We started from a 93-residue minibinder that sat with its second and third helices against a bacterial HTH cro/C1-type domain-containing protein, covering part of a target helix and the neighbouring strands.

Target sequence: MITARQSRAARALLGWTQETLADKARISLTALKRLESENGLQVYETTRDQVRRALEGSGIVLLNSDKGEGVMLVRSEDMSARASARPPAPSPRRSTNG

Starting design: NRWLRRAEREAERLGRRHRRRVRREEREQGPGGKSRAQRERNPQFEILLALARDLLRYYRRLIRSGRAPRDFIEMIEDKIEDLLRRMRALLAQ

Predicted structure:
């Protein structure tokens, strides 16, 4: 389960705004702000799942253990091939308004 | 590394099963229609496979370097197994 801290940290690693992540996850900005707040507002599991999938689609690994939590950005060594031919977003990205 | 070889083979085996299912679905539906589950499930699998491949590549470099703490290596292994488990679940749907 993605935590609020993990979502904020992953956005920082990717250089994304909340608006960008909400768009990639196909959720409202309001839902993302609720997820990233630590005040305990209820967030649907489907919303957490959409954010998790969007981040994972861009190379984020969510790490949870009894020793800590974290996020890691995993990138292939051949960034130029990915940037020009197959950007990391096409599988998780859907056109916004179908 | 016996665990790594198994994890790599499992990821590719699941990838082949996924591709066969997608090809069958395309053949049965023709070029126009996909169910909502297919539109959601199939891209989700592809995301997980891509991430698993990248993480396995990272893991291979990590253990070859000999520089990572054991707890971190175990965390990476656990995440790889989580990704594989999620891929298997999507293929079971």
């Amino acid at each position: 389960m993605i935590t609020a801290r993990q979502s904020r940290a992953a956005r920082a690693l990717l250089g994304w705004t909340q608006e960008t992540l909400a768009d990639k996850a196909r959720i409202s900005l309001t839902a993302l702000k609720r997820l990233e707040s630590e005040n305990g507002l209820q967030v649907y599991e489907t919303t957490r799942d959409q954010v998790r999938r969007a981040l994972e689609g861009s190379g984020i690994v969510l790490l949870n253990s009894d020793k800590g939590e974290g996020v890691m950005l995993v990138r292939s060594e051949d960034m130029s091939a990915r940037a020009s031919a197959r950007p990391p977003a096409p599988s998780p990205r859907r056109s916004t308004n179908g | 590394n016996r665990w790594l070889r198994r994890a790599e083979r499992e990821a590719e085996r699941l990838g082949r099963r996924h591709r066969r299912r997608v090809r069958r679905e395309e053949r049965e539906q023709g070029p126009g229609g996909k169910s909502r589950a297919q539109r959601e499930r199939n891209p989700q699998f592809e995301i997980l496979l891509a991430l698993a491949r990248d993480l396995l590549r990272y893991y291979r470099r990590l253990i070859r370097s000999g520089r990572a703490p054991r707890d971190f290596i175990e965390m990476i292994e656990d995440k790889i197994e989580d990704l594989l488990r999620r891929m298997r679940a999507l293929l079971a749907q």

On the binder's second helix, Ile47, Leu51, Leu55 and Tyr58 lay along a track from the target's Glu56 to its Val61 and Met72. On the third, Met75, Ile76 and Lys79 gathered around the target's Leu63, while Arg86 formed a salt bridge with its Glu56. All structures and outcomes here were computed, and none was confirmed by experiment.

The first trial put serine in place of the binder's Ile47, glutamine in place of Leu48 and glutamate in place of Asp71. The modelled interaction got weaker. The variant could not be placed reliably, so its contacts were unknown. Losing isoleucine's packing against the target's Glu56 and Gly57 may have mattered, but the three changes could not be separated.

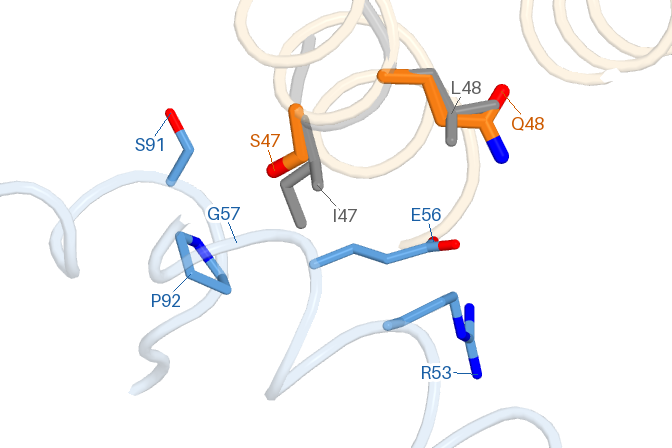
Serine in place of Ile47 and glutamine in place of Leu48, overlaid on the starting pose near target Glu56 and Gly57, with old side chains gray, new ones orange and target residues blue. These views use one predicted model apiece and draw its polar contacts as dashes; the discussion ignores those that don't recur across predictions.

The starting design thus remained the parent, meaning the best design so far. With phenylalanine in place of its Asp54, the modelled interaction got stronger. On the second helix, aspartate had rested against the target's Val74, whereas the ring reached both Val74 and Met72, nonpolar neighbours that probably suited it better than a charged group. The pose shifted, bringing the binder's Leu51 against the target's Met79, and the change was kept.

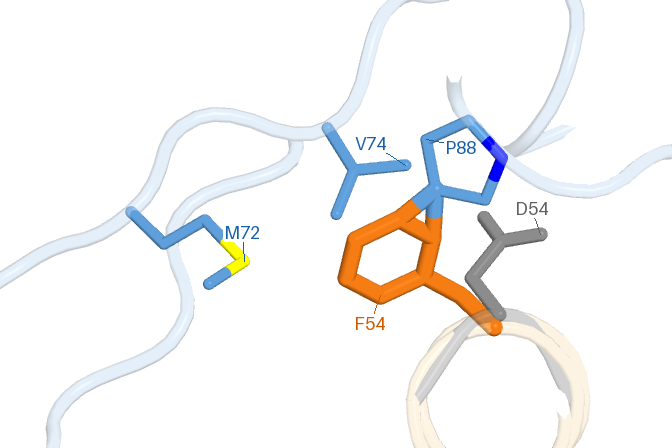
Phenylalanine in place of Asp54 near target Met72 and Val74, with the old binder overlaid on the new pose.

Next came tyrosine in place of Ile76, on the third helix, which weakened the modelled interaction. In the parent, isoleucine touched the target's Leu63, and tyrosine added Met72. But the binder moved, and its Tyr58 lost contact with that same methionine, suggesting that the larger ring disturbed existing packing. A new salt bridge from binder Arg57 to target Asp78 evidently did not compensate.

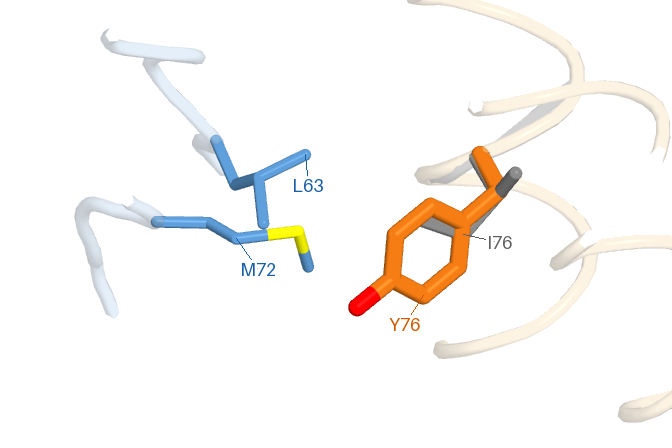
Tyrosine in place of Ile76 near target Leu63 and Met72, with the old binder overlaid on the new pose.

Tryptophan in place of Asp71, on the same helix, made the modelled interaction much stronger. Both residues lay against the target's Lys67, but a broad aromatic ring can cover more of lysine's long hydrocarbon stem, which may explain the gain. The pose also adjusted so that the binder's Phe54 reached the target's Asp78. This variant became the parent.

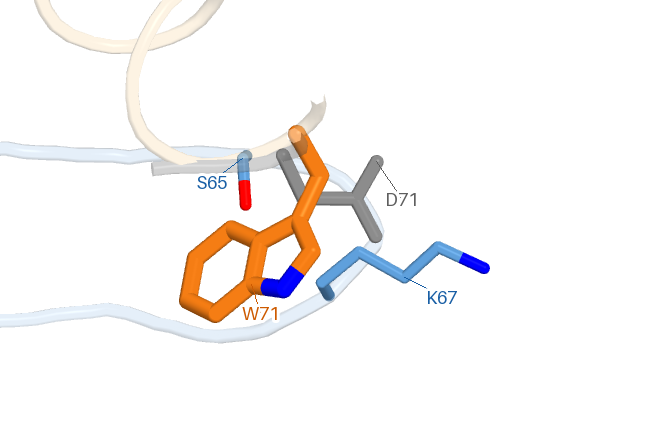
Tryptophan in place of Asp71, beside target Ser65 and Lys67.

With aspartate in place of Glu46, the modelled interaction stayed about the same. Glutamate had only grazed the target's Arg82, and the shorter acid had no lasting contact, so little seemed to be at stake. The parent was retained.

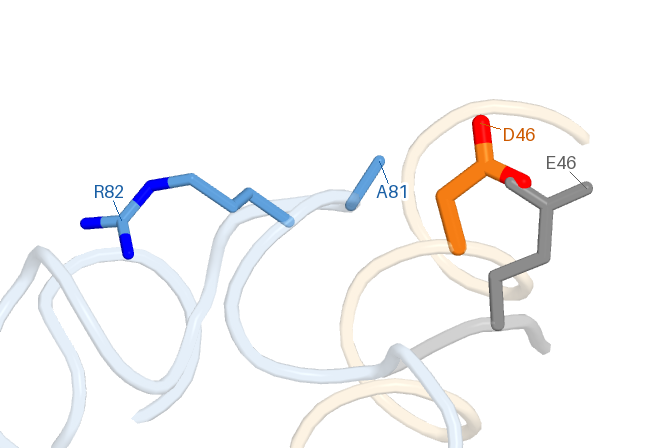
Aspartate in place of Glu46, with target Ala81 and Arg82.

The following trial combined aspartate in place of Glu46 with valine in place of Ile47 and tyrosine in place of Leu83. Together they strengthened the modelled interaction. Valine preserved the packing against the target's Glu56 and Gly57, while tyrosine brushed its Glu56, Ile60 and Val61, where leucine had made no steady contact. The pose shifted, and binder Lys79 left target Val61. Since Asp46 alone had made little difference, the other changes may have mattered more, though the contacts gave no clear explanation. All three were carried forward.

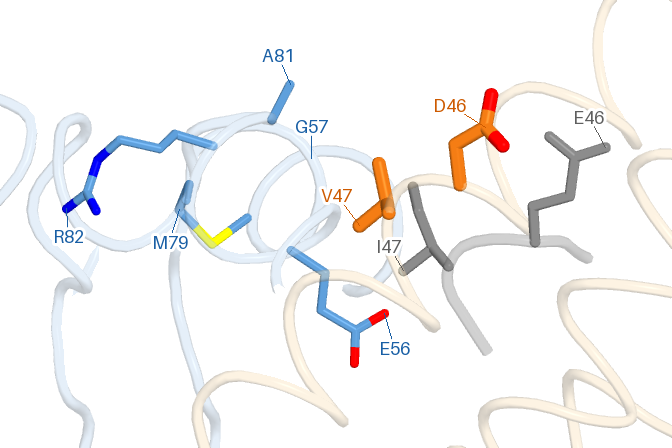
Valine in place of Ile47 and aspartate in place of Glu46, with target Glu56, Gly57 and Arg82.

When valine went in place of Leu51, the modelled interaction got weaker. Leucine had spanned the target's Glu56 and Met79, but valine met Val74 instead. As the binder resettled, it gained some contacts, but its Gln44, Val47 and Leu55 lost their packing against target Arg53, Glu56 and Val61, respectively. Leucine's longer reach probably helped seat the whole second helix.

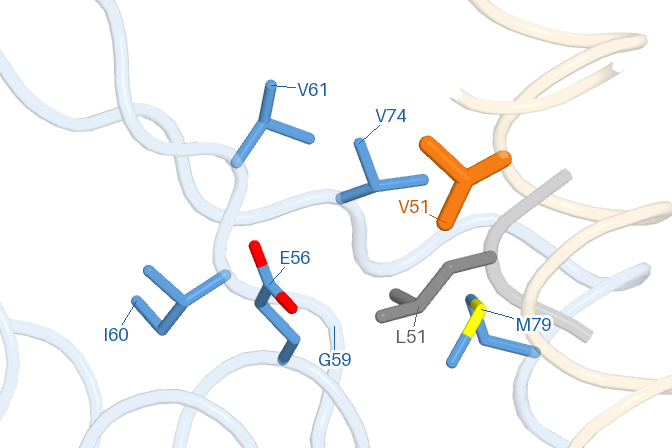
Valine in place of Leu51, among target Glu56, Val61, Val74 and Met79.

Arginine in place of Gln44, isoleucine in place of Val47 and leucine in place of Ala52 left the modelled interaction essentially unchanged. Arginine still lay against the target's Arg53 despite their like charges, isoleucine kept valine's partners, and Leu52 found no steady partner. The parent stayed. Barring offsetting effects, position 47 seemed to accept either branched side chain.

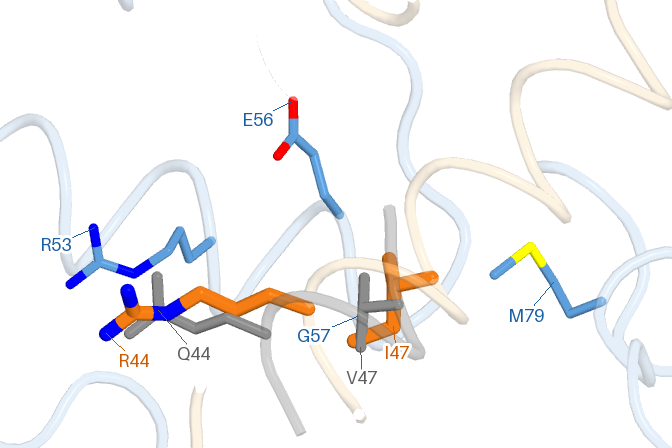
Isoleucine in place of Val47 and arginine in place of Gln44, near target Arg53, Glu56 and Gly57.

Tyrosine in place of Gln44 made no real difference to the modelled interaction. It preserved the contact with the target's Arg53 and added a hydrogen bond to its Glu56. Such a bond may gain little when water can serve equally well, and the change was not kept.

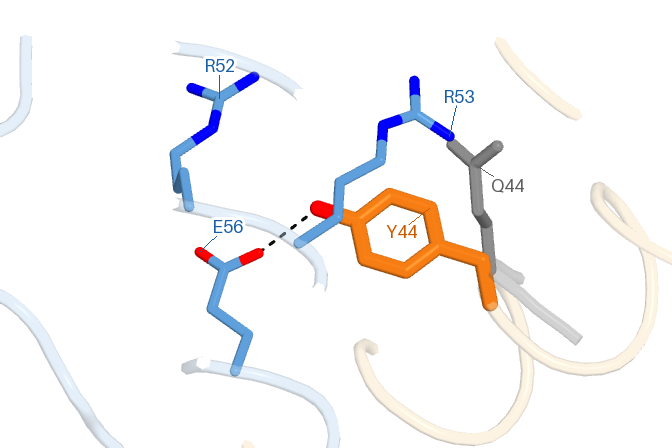
Tyrosine in place of Gln44, with target Arg52, Arg53 and Glu56.

Then came lysine in place of Ala50, and the modelled interaction held level. Either side chain rested on the target's Met79, so the extra length apparently offered little, even with a new contact between binder Leu51 and target Gly59. Alanine stayed.

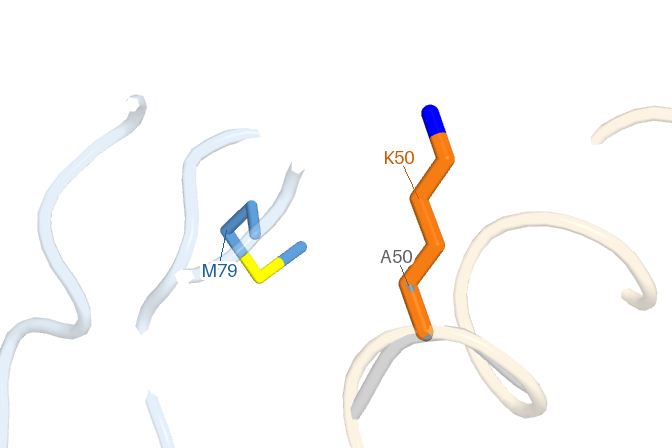
Lysine in place of Ala50, beside target Met79.

Another trial brought tryptophan in place of Asn1, alanine in place of Glu40 and isoleucine in place of Phe54. The modelled interaction became much weaker. Position 1 had no stable contact in either form, but alanine removed a salt bridge to the target's Arg26. Isoleucine gave up the target's Met72 for its Met79, which the binder's Ala50 lost as the pose moved. The missing bridge, the missing ring or both could have been responsible.

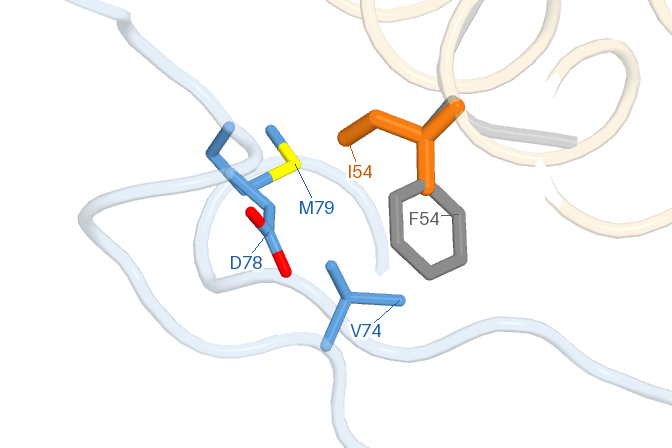
Isoleucine in place of Phe54 near target Val74, Asp78 and Met79, with the old binder overlaid on the new pose.

With aspartate in place of Gln44, aspartate in place of Arg57 and tyrosine in place of Met75, the modelled interaction weakened sharply. No trustworthy pose emerged, leaving only the parent's contacts as clues. Methionine had lain along the target's Leu63, Asn64 and Ser65, where a rigid ring might fit poorly, and the new acids might have been repelled by the target's Glu56 and Asp78.

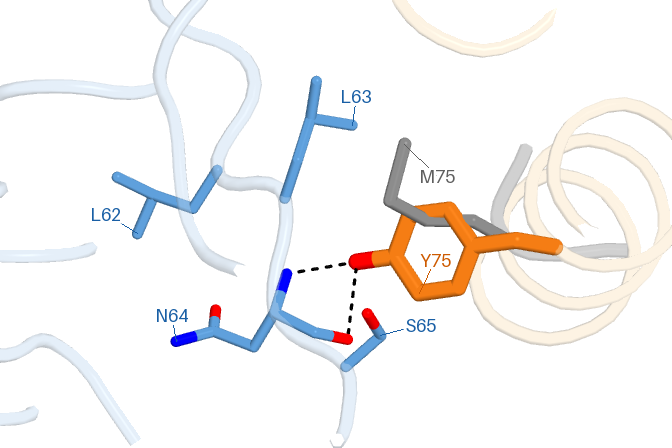
Tyrosine in place of Met75, with target Leu63, Asn64 and Ser65.

Methionine in place of Leu55 left the modelled interaction much as it was. Both nonpolar side chains, similar in size, leaned on the target's Val61, so they appeared to do the same job. The parent kept its leucine.

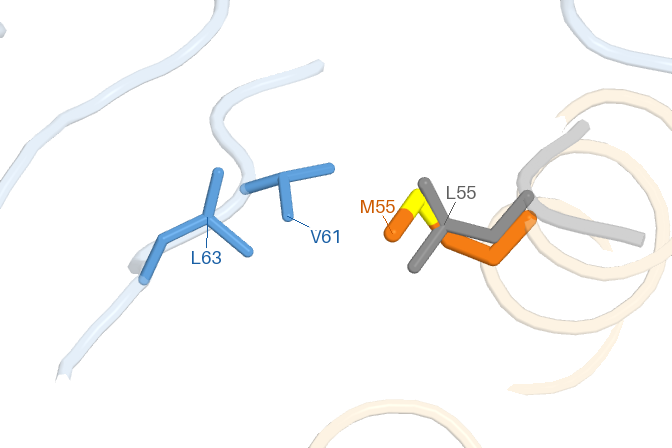
Methionine in place of Leu55, near target Val61 and Leu63.

Histidine in place of Phe54, phenylalanine in place of Met75 and isoleucine in place of Arg86 made the modelled interaction far weaker. Histidine held only the target's Val74, losing Met72 and Asp78. Phenylalanine at 75 exchanged the target's Leu63 for Gly68. Isoleucine removed a like-charge encounter with the target's Arg52, but also the salt bridge to its Glu56. Each change sacrificed something, so none could be blamed alone.

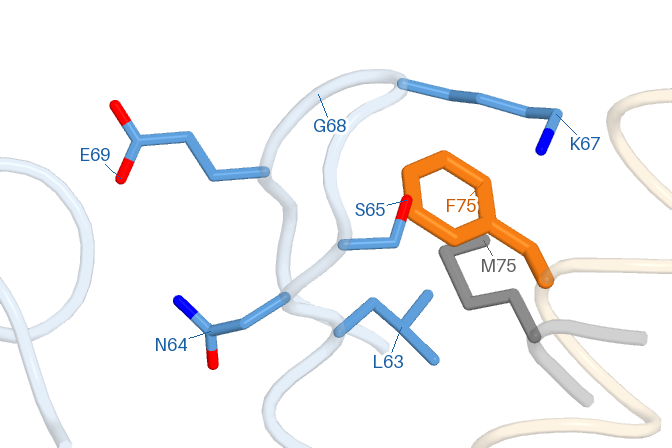
Phenylalanine in place of Met75, with target Leu63, Asn64, Ser65 and Gly68.

With lysine in place of Arg60, the modelled interaction was about as strong as before, and the parent stood. Neither side chain consistently reached the target from this part of the second helix, and the positive charge was conserved.

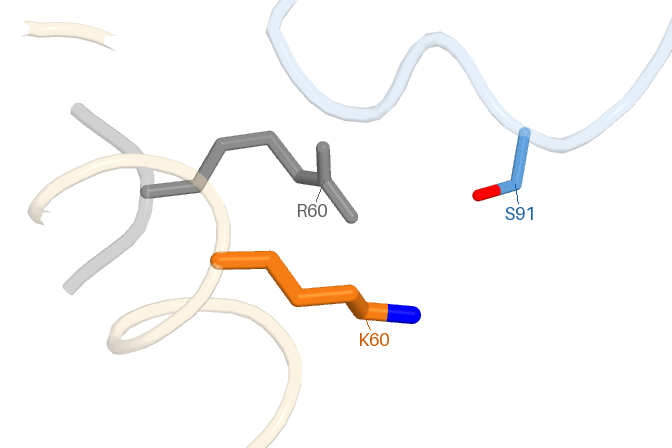
Lysine in place of Arg60, with target Ser91.

Lysine in place of Arg5, on the first helix, had no appreciable effect on the modelled interaction. Neither residue engaged the target steadily, which probably explained the indifference, and the change was not kept.

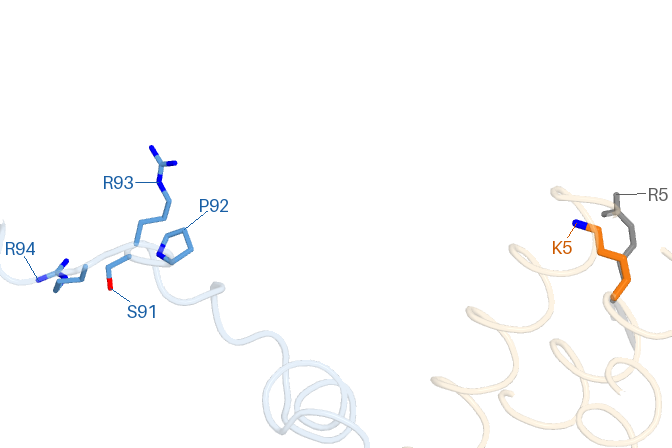
Lysine in place of Arg5, with target Ser91, Pro92, Arg93 and Arg94.

The best design overall was therefore the one from the sixth trial, carrying Asp46, Val47, Phe54, Trp71 and Tyr83. Its modelled interaction was much stronger than the starting design's, and its interface was predicted with confidence.

Final design: NRWLRRAEREAERLGRRHRRRVRREEREQGPGGKSRAQRERNPQFDVLLALARFLLRYYRRLIRSGRAPRWFIEMIEDKIEDYLRRMRALLAQ

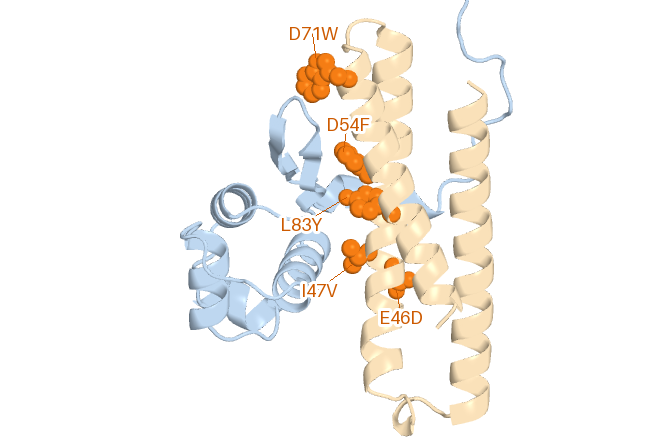
The whole final complex, with the target pale blue, the binder pale orange and side chains that differ from the start as orange spheres.

So what did this target want from a binder? The predictions favored aromatic rings over aspartate at two binder positions: tryptophan at 71 against the target's Lys67, and phenylalanine at 54 against its Met72 and Val74. They favored leucine over valine at 51, within a nonpolar face that accepted valine or isoleucine at 47 and leucine or methionine at 55, and that held Tyr58 against the target's Met72.

The favored design also kept flexible Met75 along the target's strand, a hydrogen bond from Lys79 to the backbone of target Leu62, and salt bridges from Glu40 and Arg86 to target Arg26 and Glu56, although none of these was tested alone. The predictions argued against tyrosine at binder position 76 and, less certainly because the changes came in groups, against rings at 75, serine at 47 and removing those salt bridges. Conservative swaps away from the interface brought no predicted benefit.